# Designing a minibinder for a bS18 acetyltransferase

The target is [ribosomal protein bS18]-alanine N-acetyltransferase from Bacillota.

Target sequence: MNVQILPMAAADVPQVAELEKACFSDPWPESVLSNELENELSLWLVAKSGDTVLGYIGSQSVLDEADMMNIAVRKDARRQGIAKKLILALCARLHEAGVRSLTLEVRDSNEAAIQLYEGFGFLQVGKRPNYYFHPKEDARILRKDGLA

Starting binder: MTEKEAREKMESLREKPLGFSVKISPNEEEGGFILEVTALLEDEDGEEYTETFEVKLKDEEELYSLLRYLRRDFRPKPR

Predicted complex (target, then binder):
Amino acid sequence: MNVQILPMAAADVPQVAELEKACFSDPWPESVLSNELENELSLWLVAKSGDTVLGYIGSQSVLDEADMMNIAVRKDARRQGIAKKLILALCARLHEAGVRSLTLEVRDSNEAAIQLYEGFGFLQVGKRPNYYFHPKEDARILRKDGLA
Amino acid sequence: MTEKEAREKMESLREKPLGFSVKISPNEEEGGFILEVTALLEDEDGEEYTETFEVKLKDEEELYSLLRYLRRDFRPKPR
Repeated sequence: MNVQILPMAAADVPQVAELEKACFSDPWPESVLSNELENELSLWLVAKSGDTVLGYIGSQSVLDEADMMNIAVRKDARRQGIAKKLILALCARLHEAGVRSLTLEVRDSNEAAIQLYEGFGFLQVGKRPNYYFHPKEDARILRKDGLA
Repeated sequence: MTEKEAREKMESLREKPLGFSVKISPNEEEGGFILEVTALLEDEDGEEYTETFEVKLKDEEELYSLLRYLRRDFRPKPR
């Protein structure tokens, strides 16, 4: 399987919206994702095989600080290193743009995701009580300093 | 509107926005920048709608101050 990591394009948005619905209990609507194409704060990447979107990652940044908005991989494409490729590509592009840090929130119970992020050098910097719903849960805040 | 008015408008919203998008252009007539902000909102019935407004900003300091405010204080709703 030949997987490319590319900037999200308008043609990708419908498949990204379907992944959003499949992966999250409170998904962004397609209209919101489409607006990200014109959002000057945003950088969204897709992982594609041919015309098929296998996953995506999104971020927003101001000056030298970025927040990861979302990351998702199709259920049938997981455990092939796609999430790792998306994170590496995002960090590289943010670094090229002069961004120095990337921060994210993750469900406190999501040990697999936390271990993945820690493997990229993200460290816990805080917690947001009752940040998530369905179910209600705290968020752990992780930050990676240095994106090279 | 002014940077101060934009902050007041954002503080007056009934709910935190679902998301933001921005466009930045030079203000060729008055100097500085024009920031077009589109806030993505949800009404009482859960239907999505947008509000768009323009902010005139005198310089880069004012521009980045407002952009950091929007990112930190009115980040998109988590999912």

All structures and binding effects here are computed by a model, not measured.

## Step 1: L70I

What happens if the binder's Leu70, in helix 2, becomes its isomer?

Result: L70I is predicted to be neutral, so the starting design remains our reference, the best so far. Neither side chain steadily touches the target, and contacts gained and lost elsewhere may cancel out.

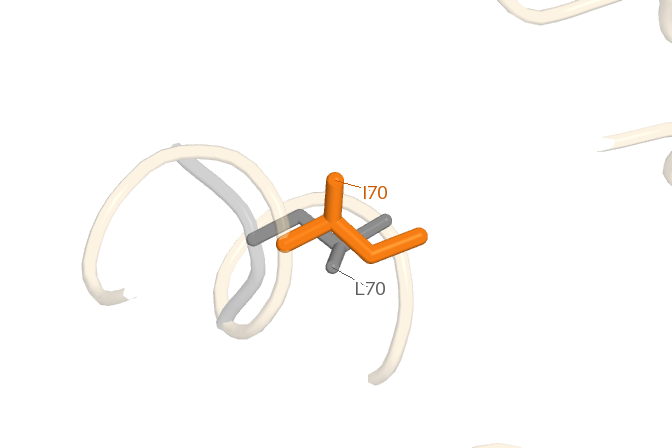
Close-up of L70I, old side chain gray and new orange, with no target residue (blue in other views) near enough to draw. Here and below, any dashes link polar atoms that lie close in one sampled model; the text follows the consensus of the predictions, so the two can differ.

## Step 2: V22N

Does polar asparagine suit position 22 in the binder's strand 1?

Result: V22N scores below the reference. Val22 rests against target Leu41 while its backbone hydrogen-bonds to target Asn39 and Glu40. The variant cannot be placed reliably, but asparagine plausibly supports both the strand and its hydrophobic packing less well.

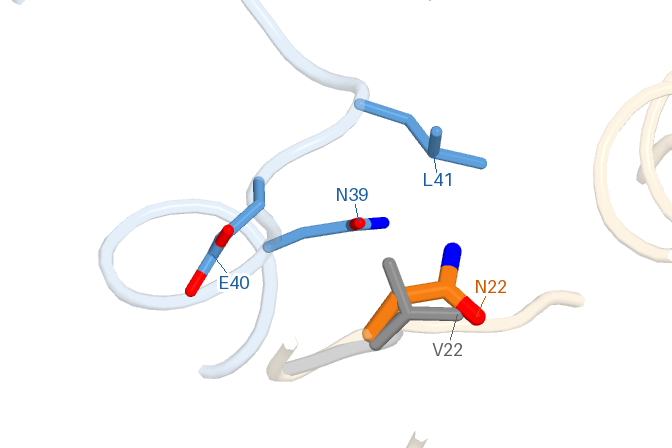
V22N laid onto the earlier design's pose, with target Asn39, Glu40 and Leu41.

## Step 3: Y64V

Can valine stand in for the binder's Tyr64 in helix 2?

Result: Y64V ranks level with the reference and is not kept. Both residues lean on target Leu63, suggesting that the ring is dispensable here. Elsewhere, binder Arg79 loses its salt bridge to target Glu20.

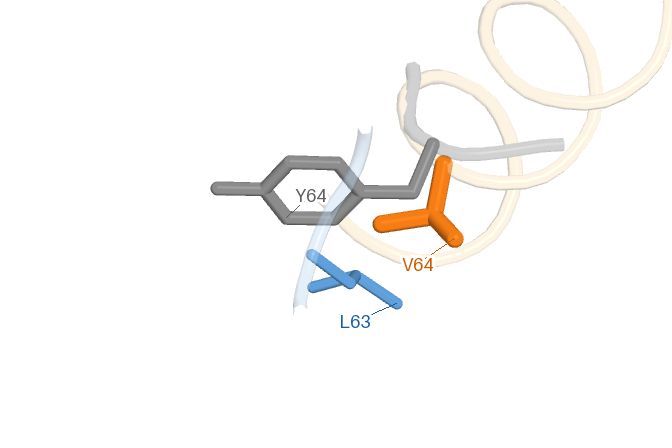
Y64V beside target Leu63.

## Step 4: Y64M

And methionine at the same position?

Result: Y64M is less likely to bind, by the model. Its placement is too uncertain to say whether contact with target Leu63 survives. Since valine is tolerated, methionine's flexibility is a likelier cause than the missing ring.

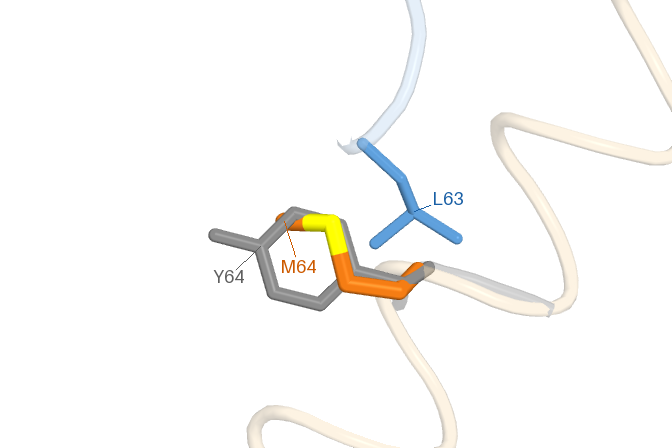
Y64M with target Leu63.

## Step 5: R71K

Arginine and lysine are both positive, so does exchanging them at binder position 71, in helix 2, matter?

Result: R71K ranks far better and becomes the reference. Arg71 touches target Val62 and forms salt bridges with Glu65 and Asp67. Lys71 gives up target Glu65, keeps the other partners and adds packing against target Gln60 and Ser61. Binder Phe20, Leu40 and Tyr64 also gain contacts, though some others disappear. The slimmer lysine may let the helix sit more snugly.

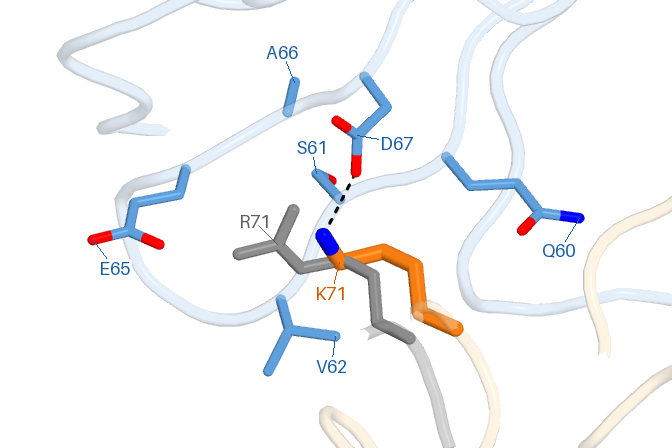
R71K among target Gln60, Ser61, Val62, Glu65 and Asp67.

## Step 6: L40W

What does tryptophan do in place of the binder's Leu40 in strand 2?

Result: L40W is predicted to bind worse. Trp40 retains leucine's contacts with target Ser31 and Val32 and also reaches Asn35. Contacts alone do not explain the decline; perhaps the bulky ring fits awkwardly.

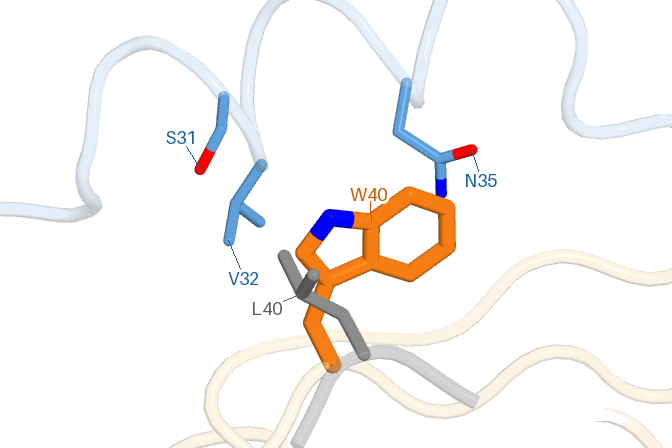
L40W with target Ser31, Val32 and Asn35.

## Step 7: T38V

Suppose the binder's Thr38, also in strand 2, trades its hydroxyl for a methyl?

Result: T38V scores about the same, and the reference stands. Threonine has no lasting target contact and valine only grazes target Asn35, so little seems at stake.

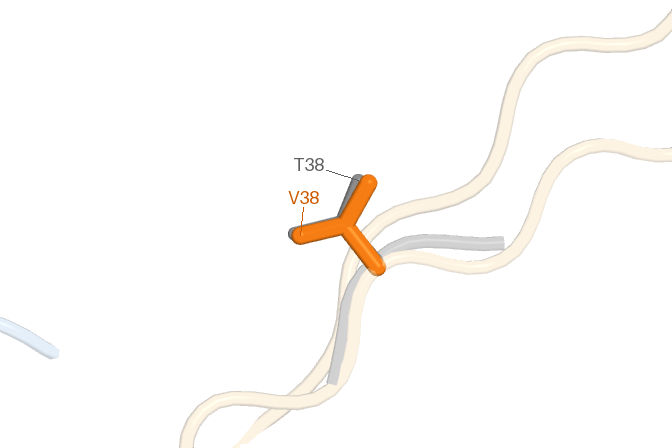
T38V, with no target residue close enough to draw.

## Step 8: E15K

What follows from reversing the charge of the binder's Glu15 in helix 1?

Result: E15K is predicted to be beneficial and joins R71K in the reference. Neither residue steadily contacts the target. A more positive binder may suit this acidic site at long range, but that is an inference.

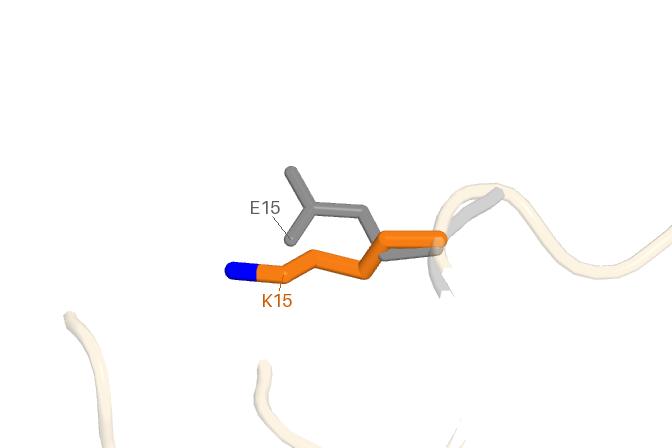
E15K, with no target residue in range.

## Step 9: E3F

How about replacing another glutamate of that helix, Glu3, with phenylalanine?

Result: E3F scores far below the reference. Contacts offer no explanation, as neither residue engages the target. The mutation might disturb the binder's own fold, since glutamate often stabilizes the start of a helix.

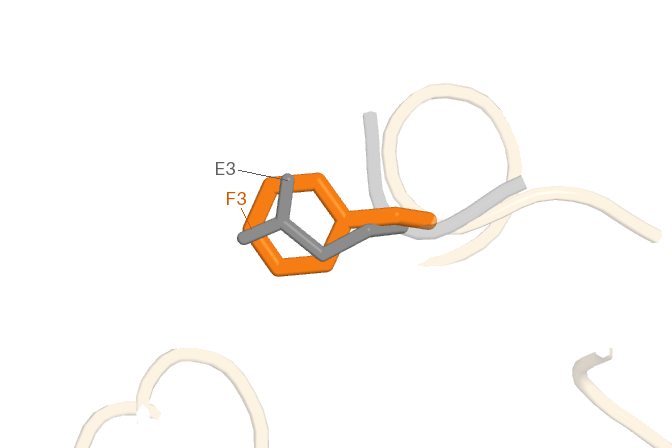
E3F, with no target residue near enough to show.

## Step 10: R75L

Can leucine take over from Arg75 in the binder's C-terminal loop?

Result: R75L is predicted to be strongly deleterious. Arg75 lies against target Met69, forms a salt bridge with Glu105 and hydrogen-bonds to Tyr131. Leucine touches target Gln60 and Met69 but makes neither polar interaction, a likely source of the drop. Binder Phe20, Lys23 and Tyr64 lose contacts too.

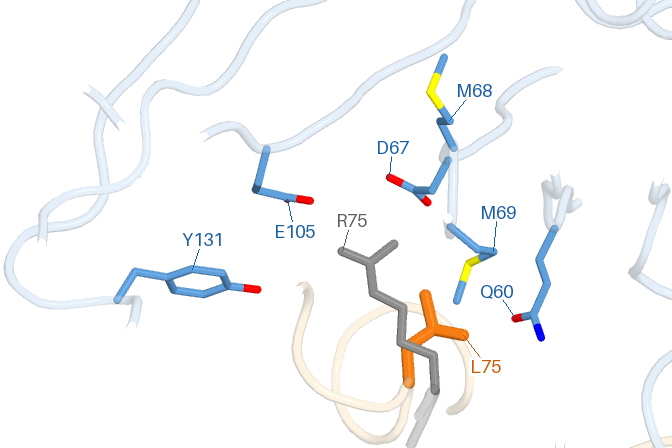
R75L with target Gln60, Met69, Glu105 and Tyr131.

## Step 11: K71M

What if the binder's Lys71 becomes methionine, similar in shape but uncharged?

Result: K71M ranks worse. Packing against target Gln60, Ser61 and Val62 persists, while the salt bridge to target Asp67 vanishes. Taken with step 5, this suggests that both slimness and charge matter.

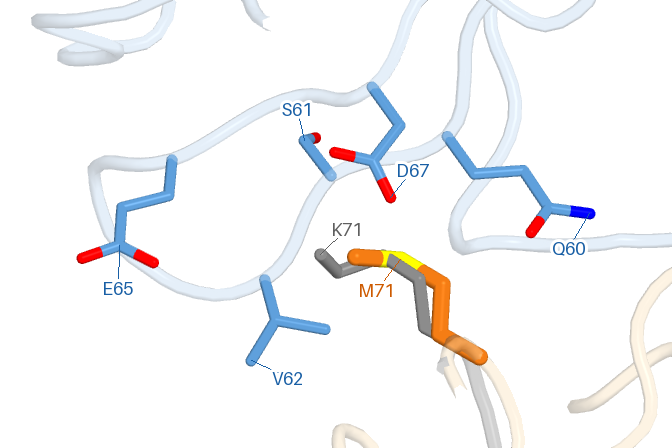
K71M among target Gln60, Ser61, Val62, Glu65 and Asp67.

## Step 12: L40N

Back at the binder's Leu40, how does a small polar residue fare?

Result: By the model, L40N is far less likely to bind. Asn40 still touches target Val32 and gains a hydrogen bond to Asn35, but leaves Ser31. Binder Phe20 loses its own backbone bond to target Asn35, and binder Lys23 and Pro76 lose packing. With tryptophan also disfavored, a medium hydrophobic residue seems the best fit.

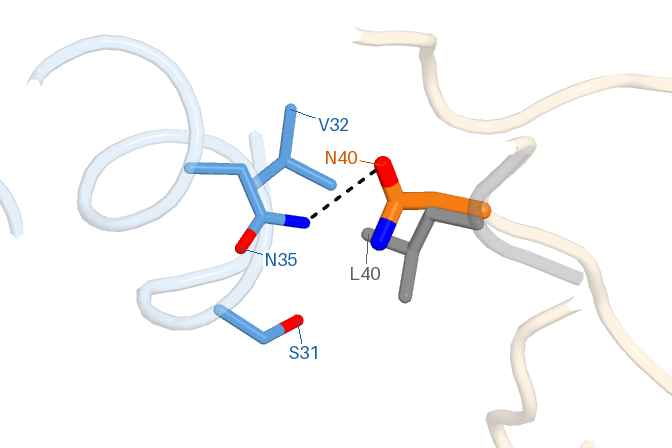
L40N with target Ser31, Val32 and Asn35.

## Step 13: P17R

What does arginine do in place of Pro17, in the binder loop before strand 1?

Result: P17R scores above the reference and is carried forward. Neither residue holds a target contact, but binder Phe20 now reaches target Gln60, and binder Leu40 shifts from target Ser31 to Asn35. A freer loop or the added positive charge could be responsible.

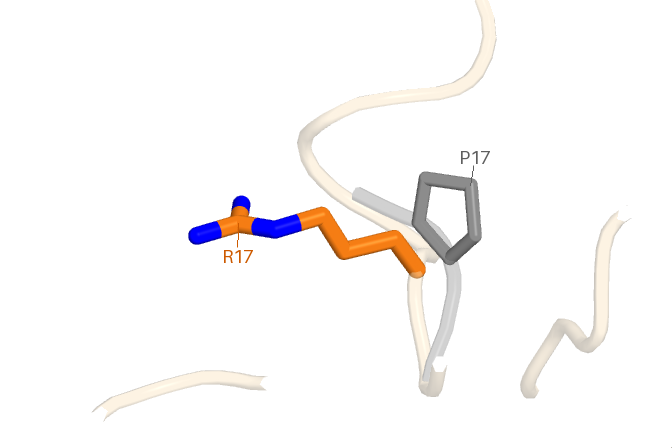
P17R, with no target residue close enough to appear.

## Step 14: R79E

Does the charge of the binder's terminal Arg79 matter?

Result: With R79E, the design is predicted to bind worse. Arg79 nestles among target Glu20, Phe24, Trp28 and Asn70, pairing with Glu20's charge and hydrogen-bonding to target Ser25 and the Met69 backbone. Glutamate retains only target Phe24, probably because it is shorter and repelled by Glu20.

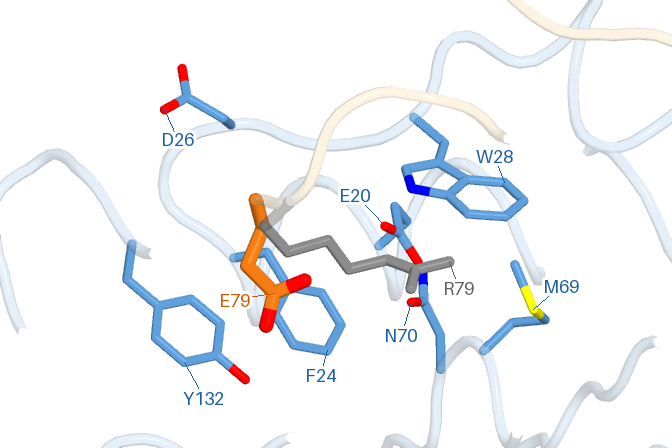
R79E with target Glu20, Phe24, Trp28, Met69 and Asn70.

## Step 15: P76F

Pro76, in the same binder loop, rests on target Trp28; how would phenylalanine compare?

Result: P76F is predicted to be deleterious. The ring keeps target Trp28 and adds Pro29 and Val32, yet binder Arg79 loses its bond to the target's Met69 backbone, and binder Leu40 leaves target Asn35. Proline's rigidity may help position the tail.

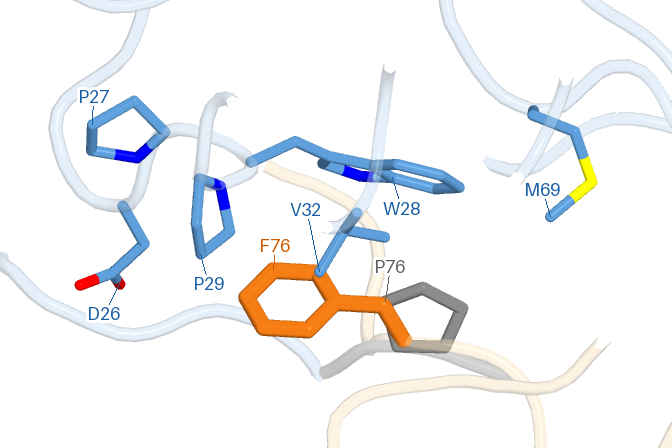
P76F with target Trp28, Pro29, Val32 and Met69.

## Step 16: K23L

How does leucine compare with the binder's Lys23 in strand 1?

Result: K23L ranks worse, although binder Arg75 gains a salt bridge to target Asp67. Both side chains touch target Glu40, so packing does not explain it. Lysine's charge may better suit target Glu38 and Glu40.

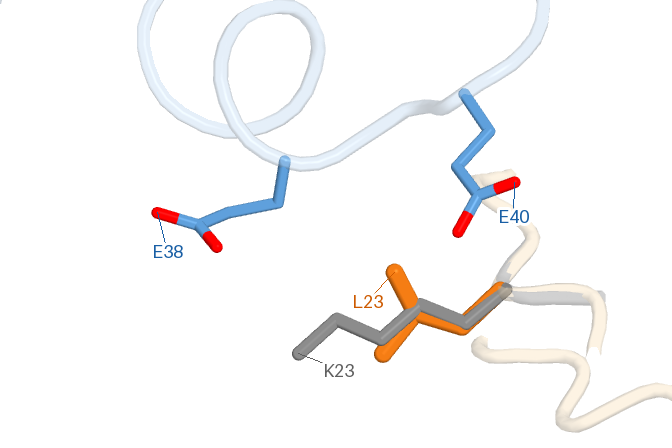
K23L beside target Glu38 and Glu40.

## What does this target want from a binder?

The best design carries E15K/P17R/R71K and ranks far better than the start, with a confidently predicted interface.

Final binder: MTEKEAREKMESLRKKRLGFSVKISPNEEEGGFILEVTALLEDEDGEEYTETFEVKLKDEEELYSLLRYLKRDFRPKPR

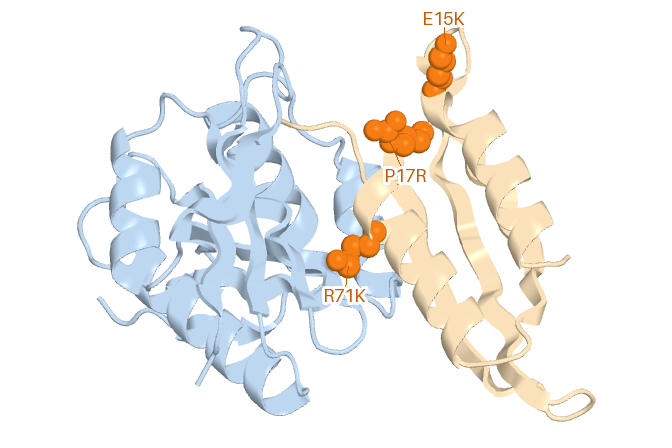
The final complex, target pale blue and binder pale orange, with the E15K/P17R/R71K side chains as orange spheres.

The predictions favor a binder strand, residues 20 to 24, whose backbone hydrogen-bonds to target Asn35, Asn39 and Glu40. Its hydrophobic Phe20 and Val22 cover target Leu41, with lysine preferred to leucine at 23. Alongside, binder position 40 favors a medium hydrophobic side chain against target Val32.

In the binder's helix 2, Tyr64 and Leu67 pack around target Val62, and position 71 favors lysine, which combines packing with a salt bridge to target Asp67. The binder's tail favors Arg75 and Arg79 facing target Glu105 and Glu20, with Pro76 on target Trp28. Away from direct contact, binder Lys15 and Arg17 are also preferred.

The predictions argue against removing the binder's positive charges at the interface, and against asparagine at 22 or 40, methionine at 64, and aromatic rings at 3, 40 or 76. Touching more of the target does not by itself improve predicted binding.